# Fitting a nanobody to Nocardia NrdH

How can a binder cover greasy side chains when charged groups lie right beside them? Burying nonpolar surface is favorable, but stripping water from a charge is costly unless a partner replaces it. This site on the glutaredoxin-like protein NrdH from Nocardia mixes both chemistries across a helix, strands and loops.

Target sequence: MTAPKITVYGKPACPGCAMTTKRLDALGVPYTYRDITTDPAAYDTVRMLGYQAVPVVVAGDIHFGGGFRNNELKQLASTFHTAPDITALERAAEKYLMGEDAA

Starting nanobody: EVQLVESGGGLVQPGGSLRLSCAASGRTSGILYMGWFRQAPGKGRELVASINWDGSSTYYPDSVEGRFTISRDNAKRMVYLQMNSLRAEDTAVYYCAALVLTPSQELTLYWGQGTQVTVSS

This is the structural model for those sequences.
């Protein structure tokens, strides 16, 4: 089975996008980043998947987003057999989500 | 490779109806979503409907909700857009699109050539 390519769709000045990429980096999960403000195909893809806000993460036929999704990111990392302890980042992410992040 | 061919565009009066069809051919086994976009003169391309592979999830923006209905026939590899209560602002080129997961696990967007819809008295 070929591991899925992971793409993060985001935009500038997007705290949820920054948290998402930092979380993936900490989990050792490689990804391609696409900026929906400069890449019309990326924008169209995000809309076609039914999202109105970034970040959006796509891994094969699995996708999630509309904001920072800490639990889904952890589940994605377990698929790559990598689950480093990032408890401090998790606490920061939870506080960020309680700040009601929206695109 | 996926090829998409739209049909059903034309001239219709305000309040009228039109049904667009999109036939998909080629390597269609990886299609995860099909949808319709439109582009009016001087405006960007916008999504007006999408449907996932088994038809269990559909999406419409507010501008067409309640007036447009997307549907699919998987056996014929067809997608349809039923457009009712048409208005002048619905005038645009309508494009069929397919979001395809390739064997290399890449998500790729394919487009048809477009079909003109004109709503005018």
């Amino acid at each position: 089975m070929t591991a899925p390519k992971i793409t993060v769709y985001g935009k500038p000045a997007c705290p949820g996008c920054a948290m998402t990429t930092k979380r993936l980096d900490a989990l050792g999960v490689p990804y391609t980043y696409r900026d929906i403000t400069t890449d019309p195909a990326a924008y169209d893809t995000v809309r076609m998947l039914g999202y109105q806000a970034v970040p959006v993460v796509v891994a094969g036929d699995i996708h999630f987003g509309g904001g920072f999704r800490n639990n889904e990111l952890k589940q994605l990392a377990s698929t790559f057999h990598t689950a480093p302890d990032i408890t401090a980042l998790e606490r920061a992410a939870e506080k960020y989500l309680m700040g009601e992040d929206a695109a | 490779e996926v090829q998409l061919v739209e049909s059903g565009g034309g001239l219709v009066q305000p309040g009228g109806s039109l049904r667009l069809s999109c036939a998909a051919s080629g390597r269609t086994s990886g299609i995860l979503y099909m949808g319709w976009f439109r582009q009016a003169p001087g405006k960007g391309r916008e999504l007006v409907a999408s449907i996932n592979w088994d038809g269990s999830s559909t999406y419409y923006p507010d501008s067409v909700e309640g007036r447009f209905t997307i549907s699919r026939d998987n056996a014929k590899r067809m997608v349809y857009l039923q457009m009712n209560s048409l208005r002048a602002e619905d005038t645009a080129v309508y494009y069929c699109a397919a979001l395809v997961l390739t064997p290399s696990q890449e998500l790729t967007l394919y487009w048809g050539q477009g079909t003109q819809v004109t709503v005018s008295s």

Residues are numbered sequentially along each chain, not by an antibody scheme. All structures here are predicted, and all binding outcomes are computed from them rather than measured. Each candidate carries substitutions in the nanobody and is compared with the parent, the best design so far.

## CDR3 and the target's strands and helix

Q: What does Gln105Gly do in CDR3?

A: Predicted affinity is essentially unchanged, and the parent stays. Gln105 packs against the target's Pro4, whereas glycine only grazes its Lys5. The glutamine's contact therefore seems dispensable.

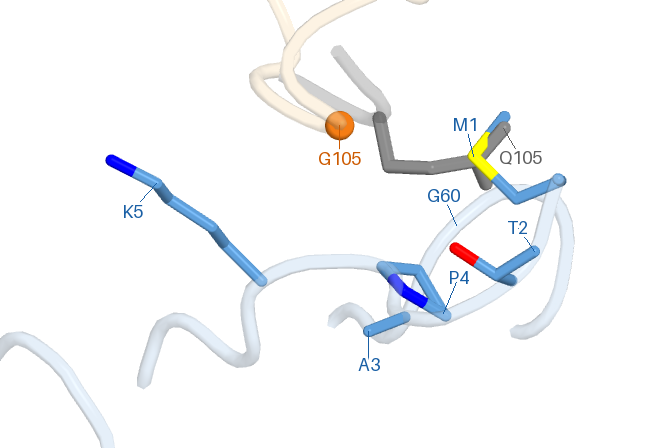
Gln105Gly near target Pro4 and Lys5, with the old side chain gray, the new one orange and target residues blue. Each close-up shows one of several predicted models, with close polar atoms joined by dashes; the text follows the consensus of the predictions, so the two can differ.

Q: How does Gln105Gly + Leu107Tyr compare?

A: It is inferior by the score. Leu107 rests against the target's strand residue Val58 in the parent, but this candidate has no reliable binding pose. Since Gly105 alone is neutral, suspicion falls on the tyrosine, whose ring may fit poorly in leucine's place.

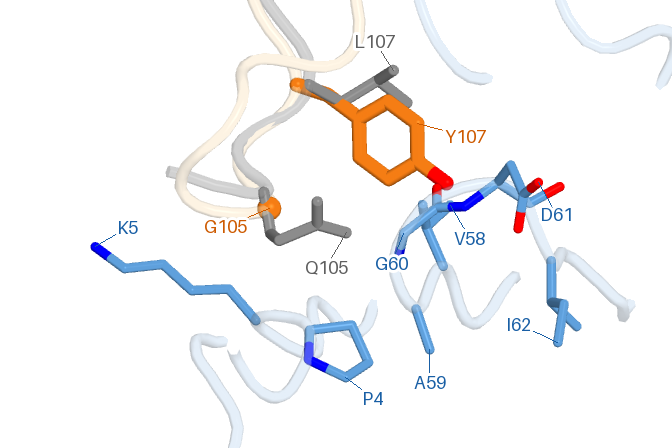
Gln105Gly + Leu107Tyr overlaid on the parent's pose, near target Pro4, Lys5 and Val58.

Q: What follows from Ser50Gly + Ala97Tyr, in CDR2 and CDR3?

A: The modelled interface deteriorates, and the pose becomes uncertain. Both original residues meet the target's Met48: Ser50 hydrogen-bonds to its backbone and Ala97 packs against it. Glycine lacks the hydroxyl and tyrosine could crowd the methionine, so either may be responsible.

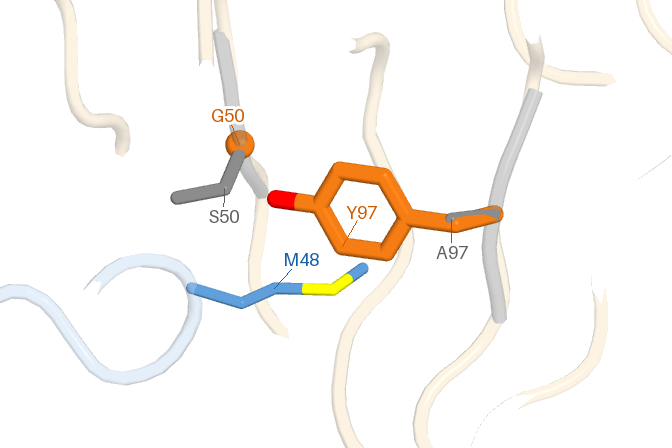
Ser50Gly + Ala97Tyr overlaid on the parent's pose, beside target Met48.

Q: How does Leu109Thr fare in CDR3?

A: Predicted affinity rises, and this becomes the parent. Leucine lies against the target's Asp44, while threonine just brushes its Thr45. Elsewhere, binder Leu47 and Ser50 gain packing on target Met48, and binder Tyr59 on target Gly50, although binder Trp111 leaves target Asp44. The shorter, beta-branched side chain may let the nanobody settle differently against the helix.

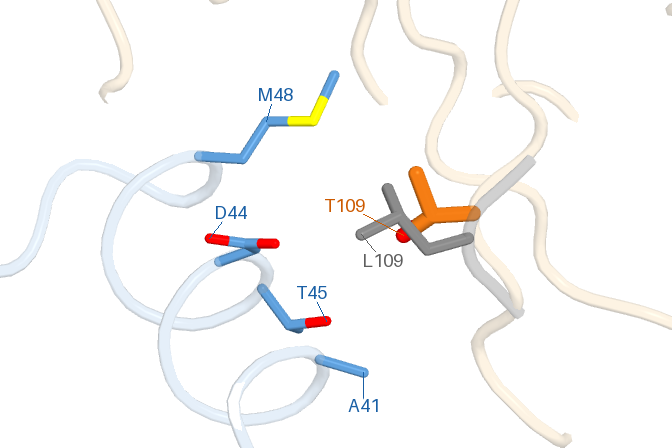
Leu109Thr beside target Asp44, Thr45 and Met48.

Q: What is the effect of Ser50Lys + Leu107Arg?

A: The candidate is far inferior by the score and cannot be placed with confidence. Long, charged side chains replace the serine that bonds to target Met48 and the leucine that covers target Val58. Crowding or charge burial is plausible at either position.

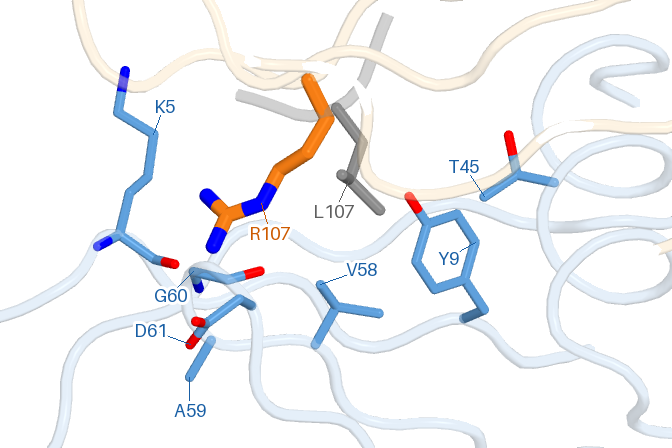
Leu107Arg overlaid on the parent's pose, near target Tyr9, Thr45 and Val58.

Q: And Leu107Asn + Thr109Leu?

A: Predicted affinity falls sharply, with no dependable pose. Restoring Leu109 undoes the earlier gain, but the starting design binds in the model with that residue. Asn107 is thus the likelier cause of the lost pose, offering a polar amide to the target's nonpolar Val58.

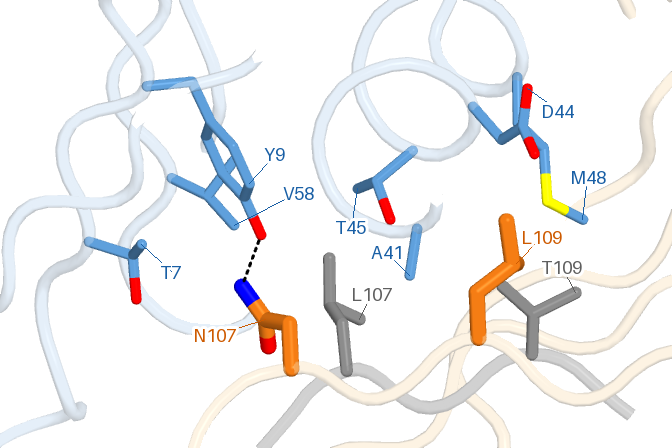
Leu107Asn + Thr109Leu near target Asp44, Thr45, Met48 and Val58.

## CDR1, CDR2 and the edges of the site

Q: What does Asp54Ser do in CDR2?

A: The modelled interface deteriorates, so the parent stays. The substitution removes a negative charge, but neither residue touches the target consistently, and the contacts do not explain the result.

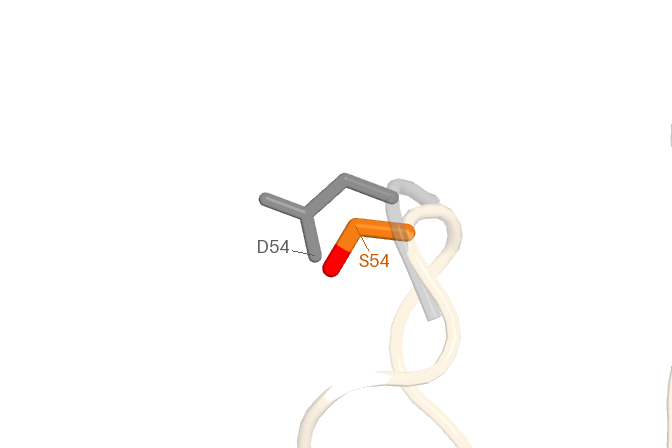
Asp54Ser, with no target residue close enough to be drawn.

Q: How does Ser50Ile perform?

A: Predicted affinity drops steeply, and no convincing pose remains. Serine both packs on the target's Met48 and hydrogen-bonds to its backbone. Isoleucine is bulkier and has no hydroxyl. Read alongside the glycine and lysine candidates, this single substitution suggests that the position needs a small hydrogen-bonding side chain.

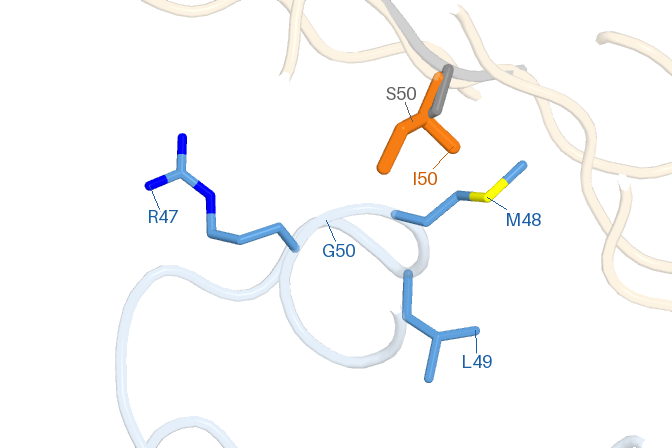
Ser50Ile overlaid on the parent's pose, beside target Arg47, Met48 and Leu49.

Q: What happens with Leu32Thr in CDR1?

A: The candidate is about level by the score and is not carried forward. Threonine gives up leucine's contact with target Asp61, while binder Trp111 regains target Asp44. Leucine against a charged loop residue may contribute little, or the two changes may offset each other.

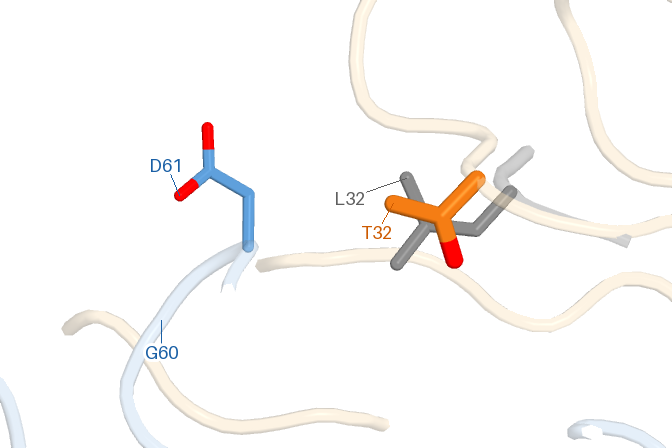
Leu32Thr near target Gly60 and Asp61.

Q: Where does Tyr59Leu + Ala97Tyr lead?

A: The modelled interface deteriorates severely, leaving the pose unresolved. In the parent, CDR2's Tyr59 hydrogen-bonds to target Arg47 and packs on target Gly50. Leucine cannot supply that side-chain bond, and Tyr97 again puts bulk beside target Met48. Neither substitution is tested alone.

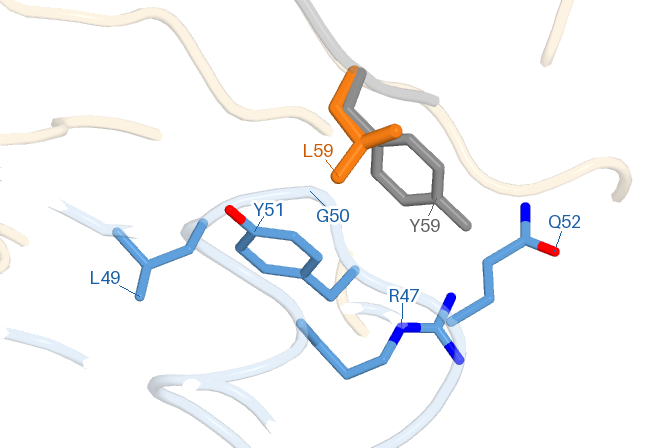
Tyr59Leu overlaid on the parent's pose, near target Arg47, Gly50 and Gln52.

Q: How does Ser56Gly + Glu106Asp compare?

A: Predicted affinity rises greatly, and both substitutions enter the parent. In CDR3, Asp106 keeps glutamate's salt bridge to target Lys5 but loses its packing there. CDR2 position 56 has no lasting target contact before or after. A shorter acid might hold the bridge with less flexibility, and glycine might ease a turn, but the contacts neither explain so large a gain nor assign the credit.

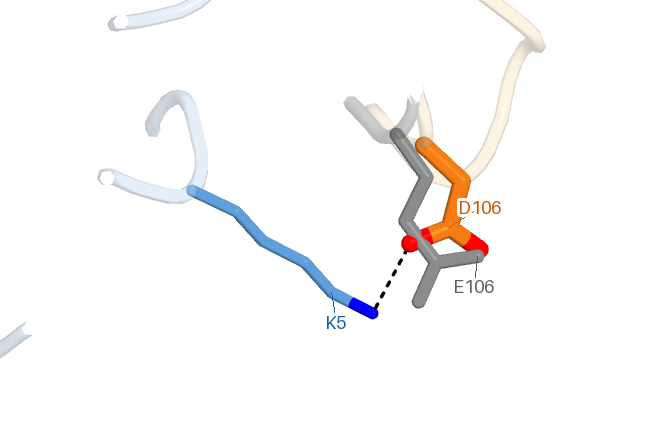
Glu106Asp beside target Lys5.

Q: What does Tyr33Asp do in CDR1?

A: This candidate is far inferior by the score, and its placement is unreliable. Tyr33 covers the target's Met48 and Leu49 and hydrogen-bonds to its His63. Aspartate probably lacks the reach and surface for these jobs, and it brings a charge to a nonpolar patch.

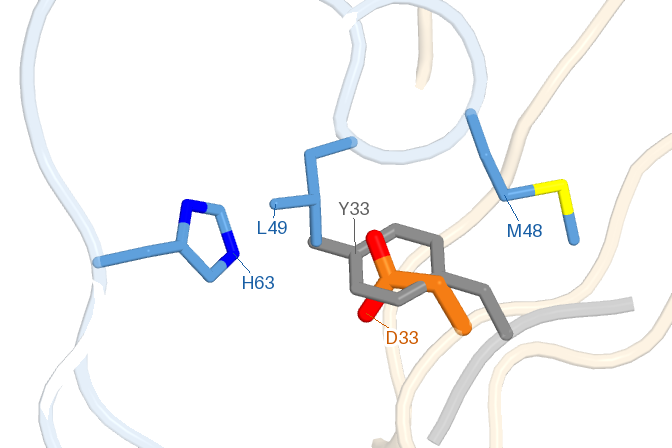
Tyr33Asp beside target Met48, Leu49 and His63.

Q: What is the result of Leu101Glu in CDR3?

A: The modelled interface deteriorates greatly. Leucine packs on target Gly60 and Asp61, whereas glutamate holds no stable contact, perhaps because that aspartate repels it. Binder Leu32 also loses target Asp61, and binder Tyr59 its bond to target Arg47. New contacts from binder Phe37 and Arg45 to target Arg47, and from binder Gln105 to target Lys5, do not compensate.

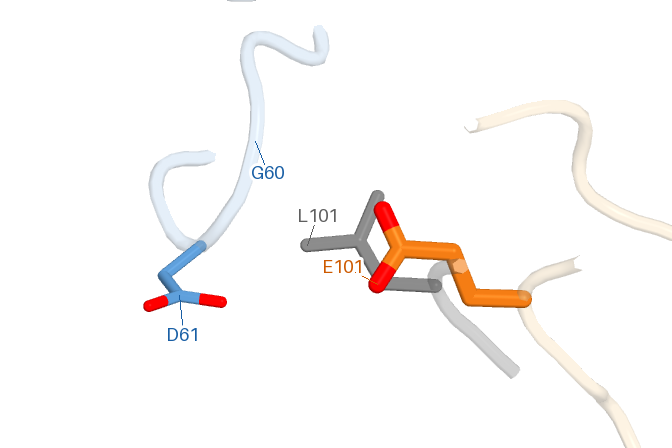
Leu101Glu near target Gly60 and Asp61.

## Around the helix and in the outer loops

Q: How does Tyr33Lys + Leu107Lys fare?

A: Predicted affinity falls a long way, and no pose is trustworthy. Lysines replace the ring over target Met48 and Leu49 and the leucine on target Val58. Both patches probably resist a charge, though the two effects cannot be separated.

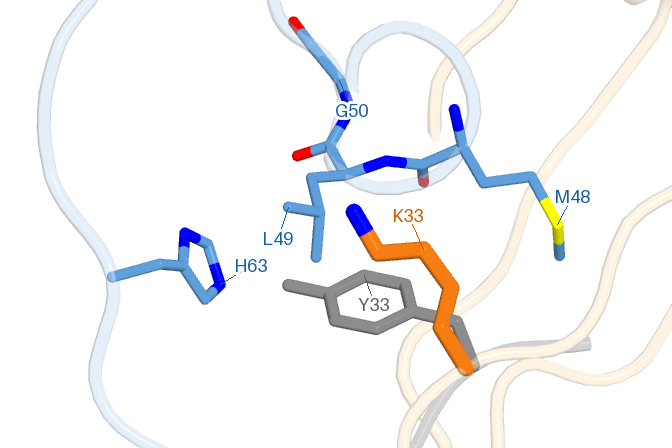
Tyr33Lys overlaid on the parent's pose, near target Met48, Leu49 and His63.

Q: What about Tyr33Asn + Leu107Phe?

A: It is far inferior by the score, with an uncertain pose. Asparagine can hydrogen-bond but cannot match tyrosine's coverage of target Met48 and Leu49. Phenylalanine keeps a nonpolar group opposite target Val58 but changes its shape. Either could be the cause, and avoiding charge is evidently not enough.

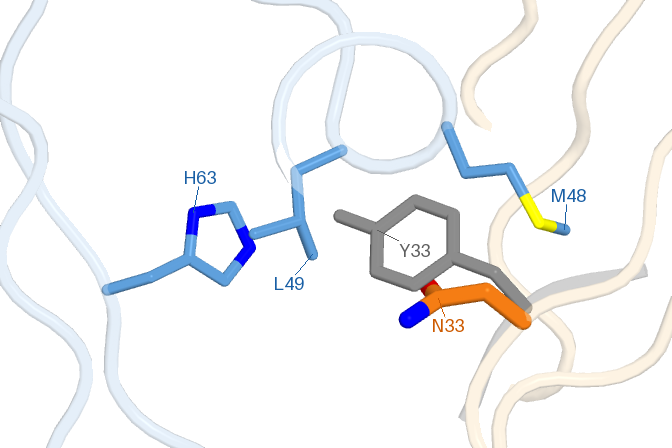
Tyr33Asn overlaid on the parent's pose, near target Met48, Leu49 and His63.

Q: What does Thr109Ile do?

A: The modelled interface improves, giving a new parent. Where threonine only skims target Thr45, isoleucine packs on target Asp44 and Met48. Binder Leu107 also reaches target Thr45, and binder Gln105 bonds to the backbone of target Lys5. Isoleucine shares threonine's beta branch, which leucine lacks, so it may keep a favorable shape while adding nonpolar surface.

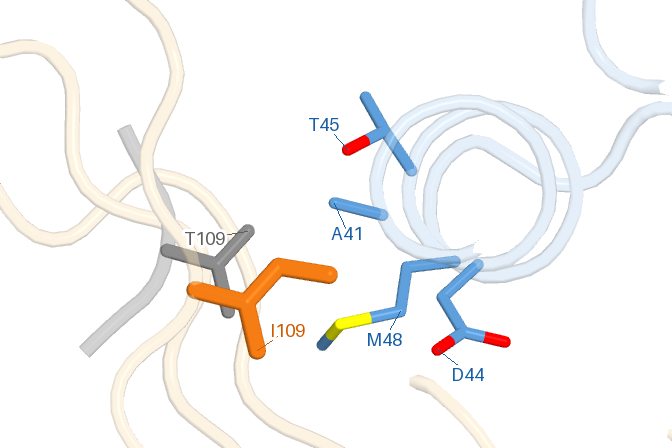
Thr109Ile beside target Asp44, Thr45 and Met48.

Q: How does Gly30Ser + Asp54Ser, in CDR1 and CDR2, compare?

A: The candidate is superior by the score, and both substitutions are kept. Neither position contacts the target steadily, before or after, so the gain is unexplained. Asp54Ser alone is unfavorable in an earlier parent, but other positions have changed since, so Gly30Ser cannot simply take the credit.

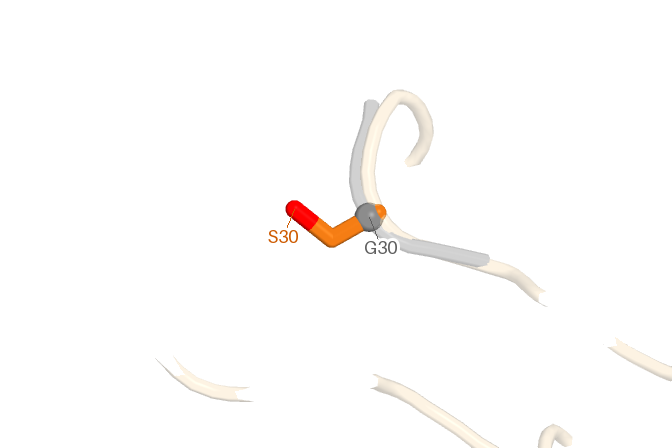
Gly30Ser, with no target residue close enough to be drawn.

## The whole interface

The best design carries Gly30Ser + Asp54Ser + Ser56Gly + Glu106Asp + Leu109Ile. It is far superior to the start by the score, and its interface is predicted with confidence.

Best design: EVQLVESGGGLVQPGGSLRLSCAASGRTSSILYMGWFRQAPGKGRELVASINWSGGSTYYPDSVEGRFTISRDNAKRMVYLQMNSLRAEDTAVYYCAALVLTPSQDLTIYWGQGTQVTVSS

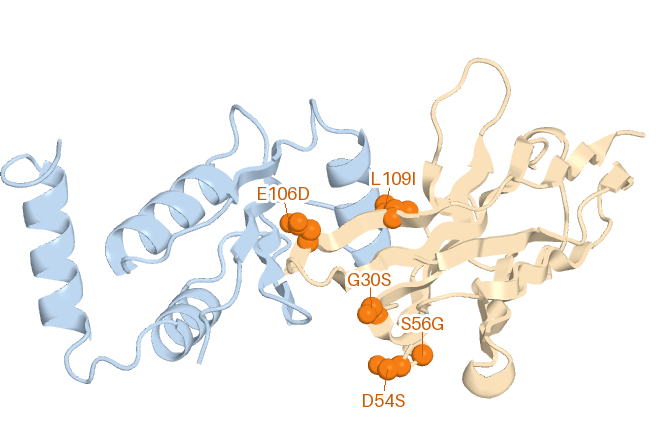
The whole complex, with the target pale blue, the binder pale orange and side chains that differ from the start as orange spheres.

The predictions favor a close, largely nonpolar cover around the target's Met48 and Leu49, supplied by binder Tyr33, Phe37, Leu47, Ala97 and Leu99. Binder position 33 suits a hydrogen-bonding aromatic ring, position 50 a small hydroxyl side chain, and position 109 a beta-branched one, with isoleucine preferred.

Around this center, the models favor binder Leu101 against target Gly60 and Leu107 against target Val58. Binder Tyr59 bonds to target Arg47 and Gln52, and an acid at binder position 106 pairs with target Lys5. Binder positions 32 and 105 appear more forgiving.

The predictions argue against charge at binder positions 33 and 101 and against bulk at 50. Enlarging Ala97 or replacing Leu107 or Tyr59 also looks unfavorable, although that evidence comes only from paired substitutions.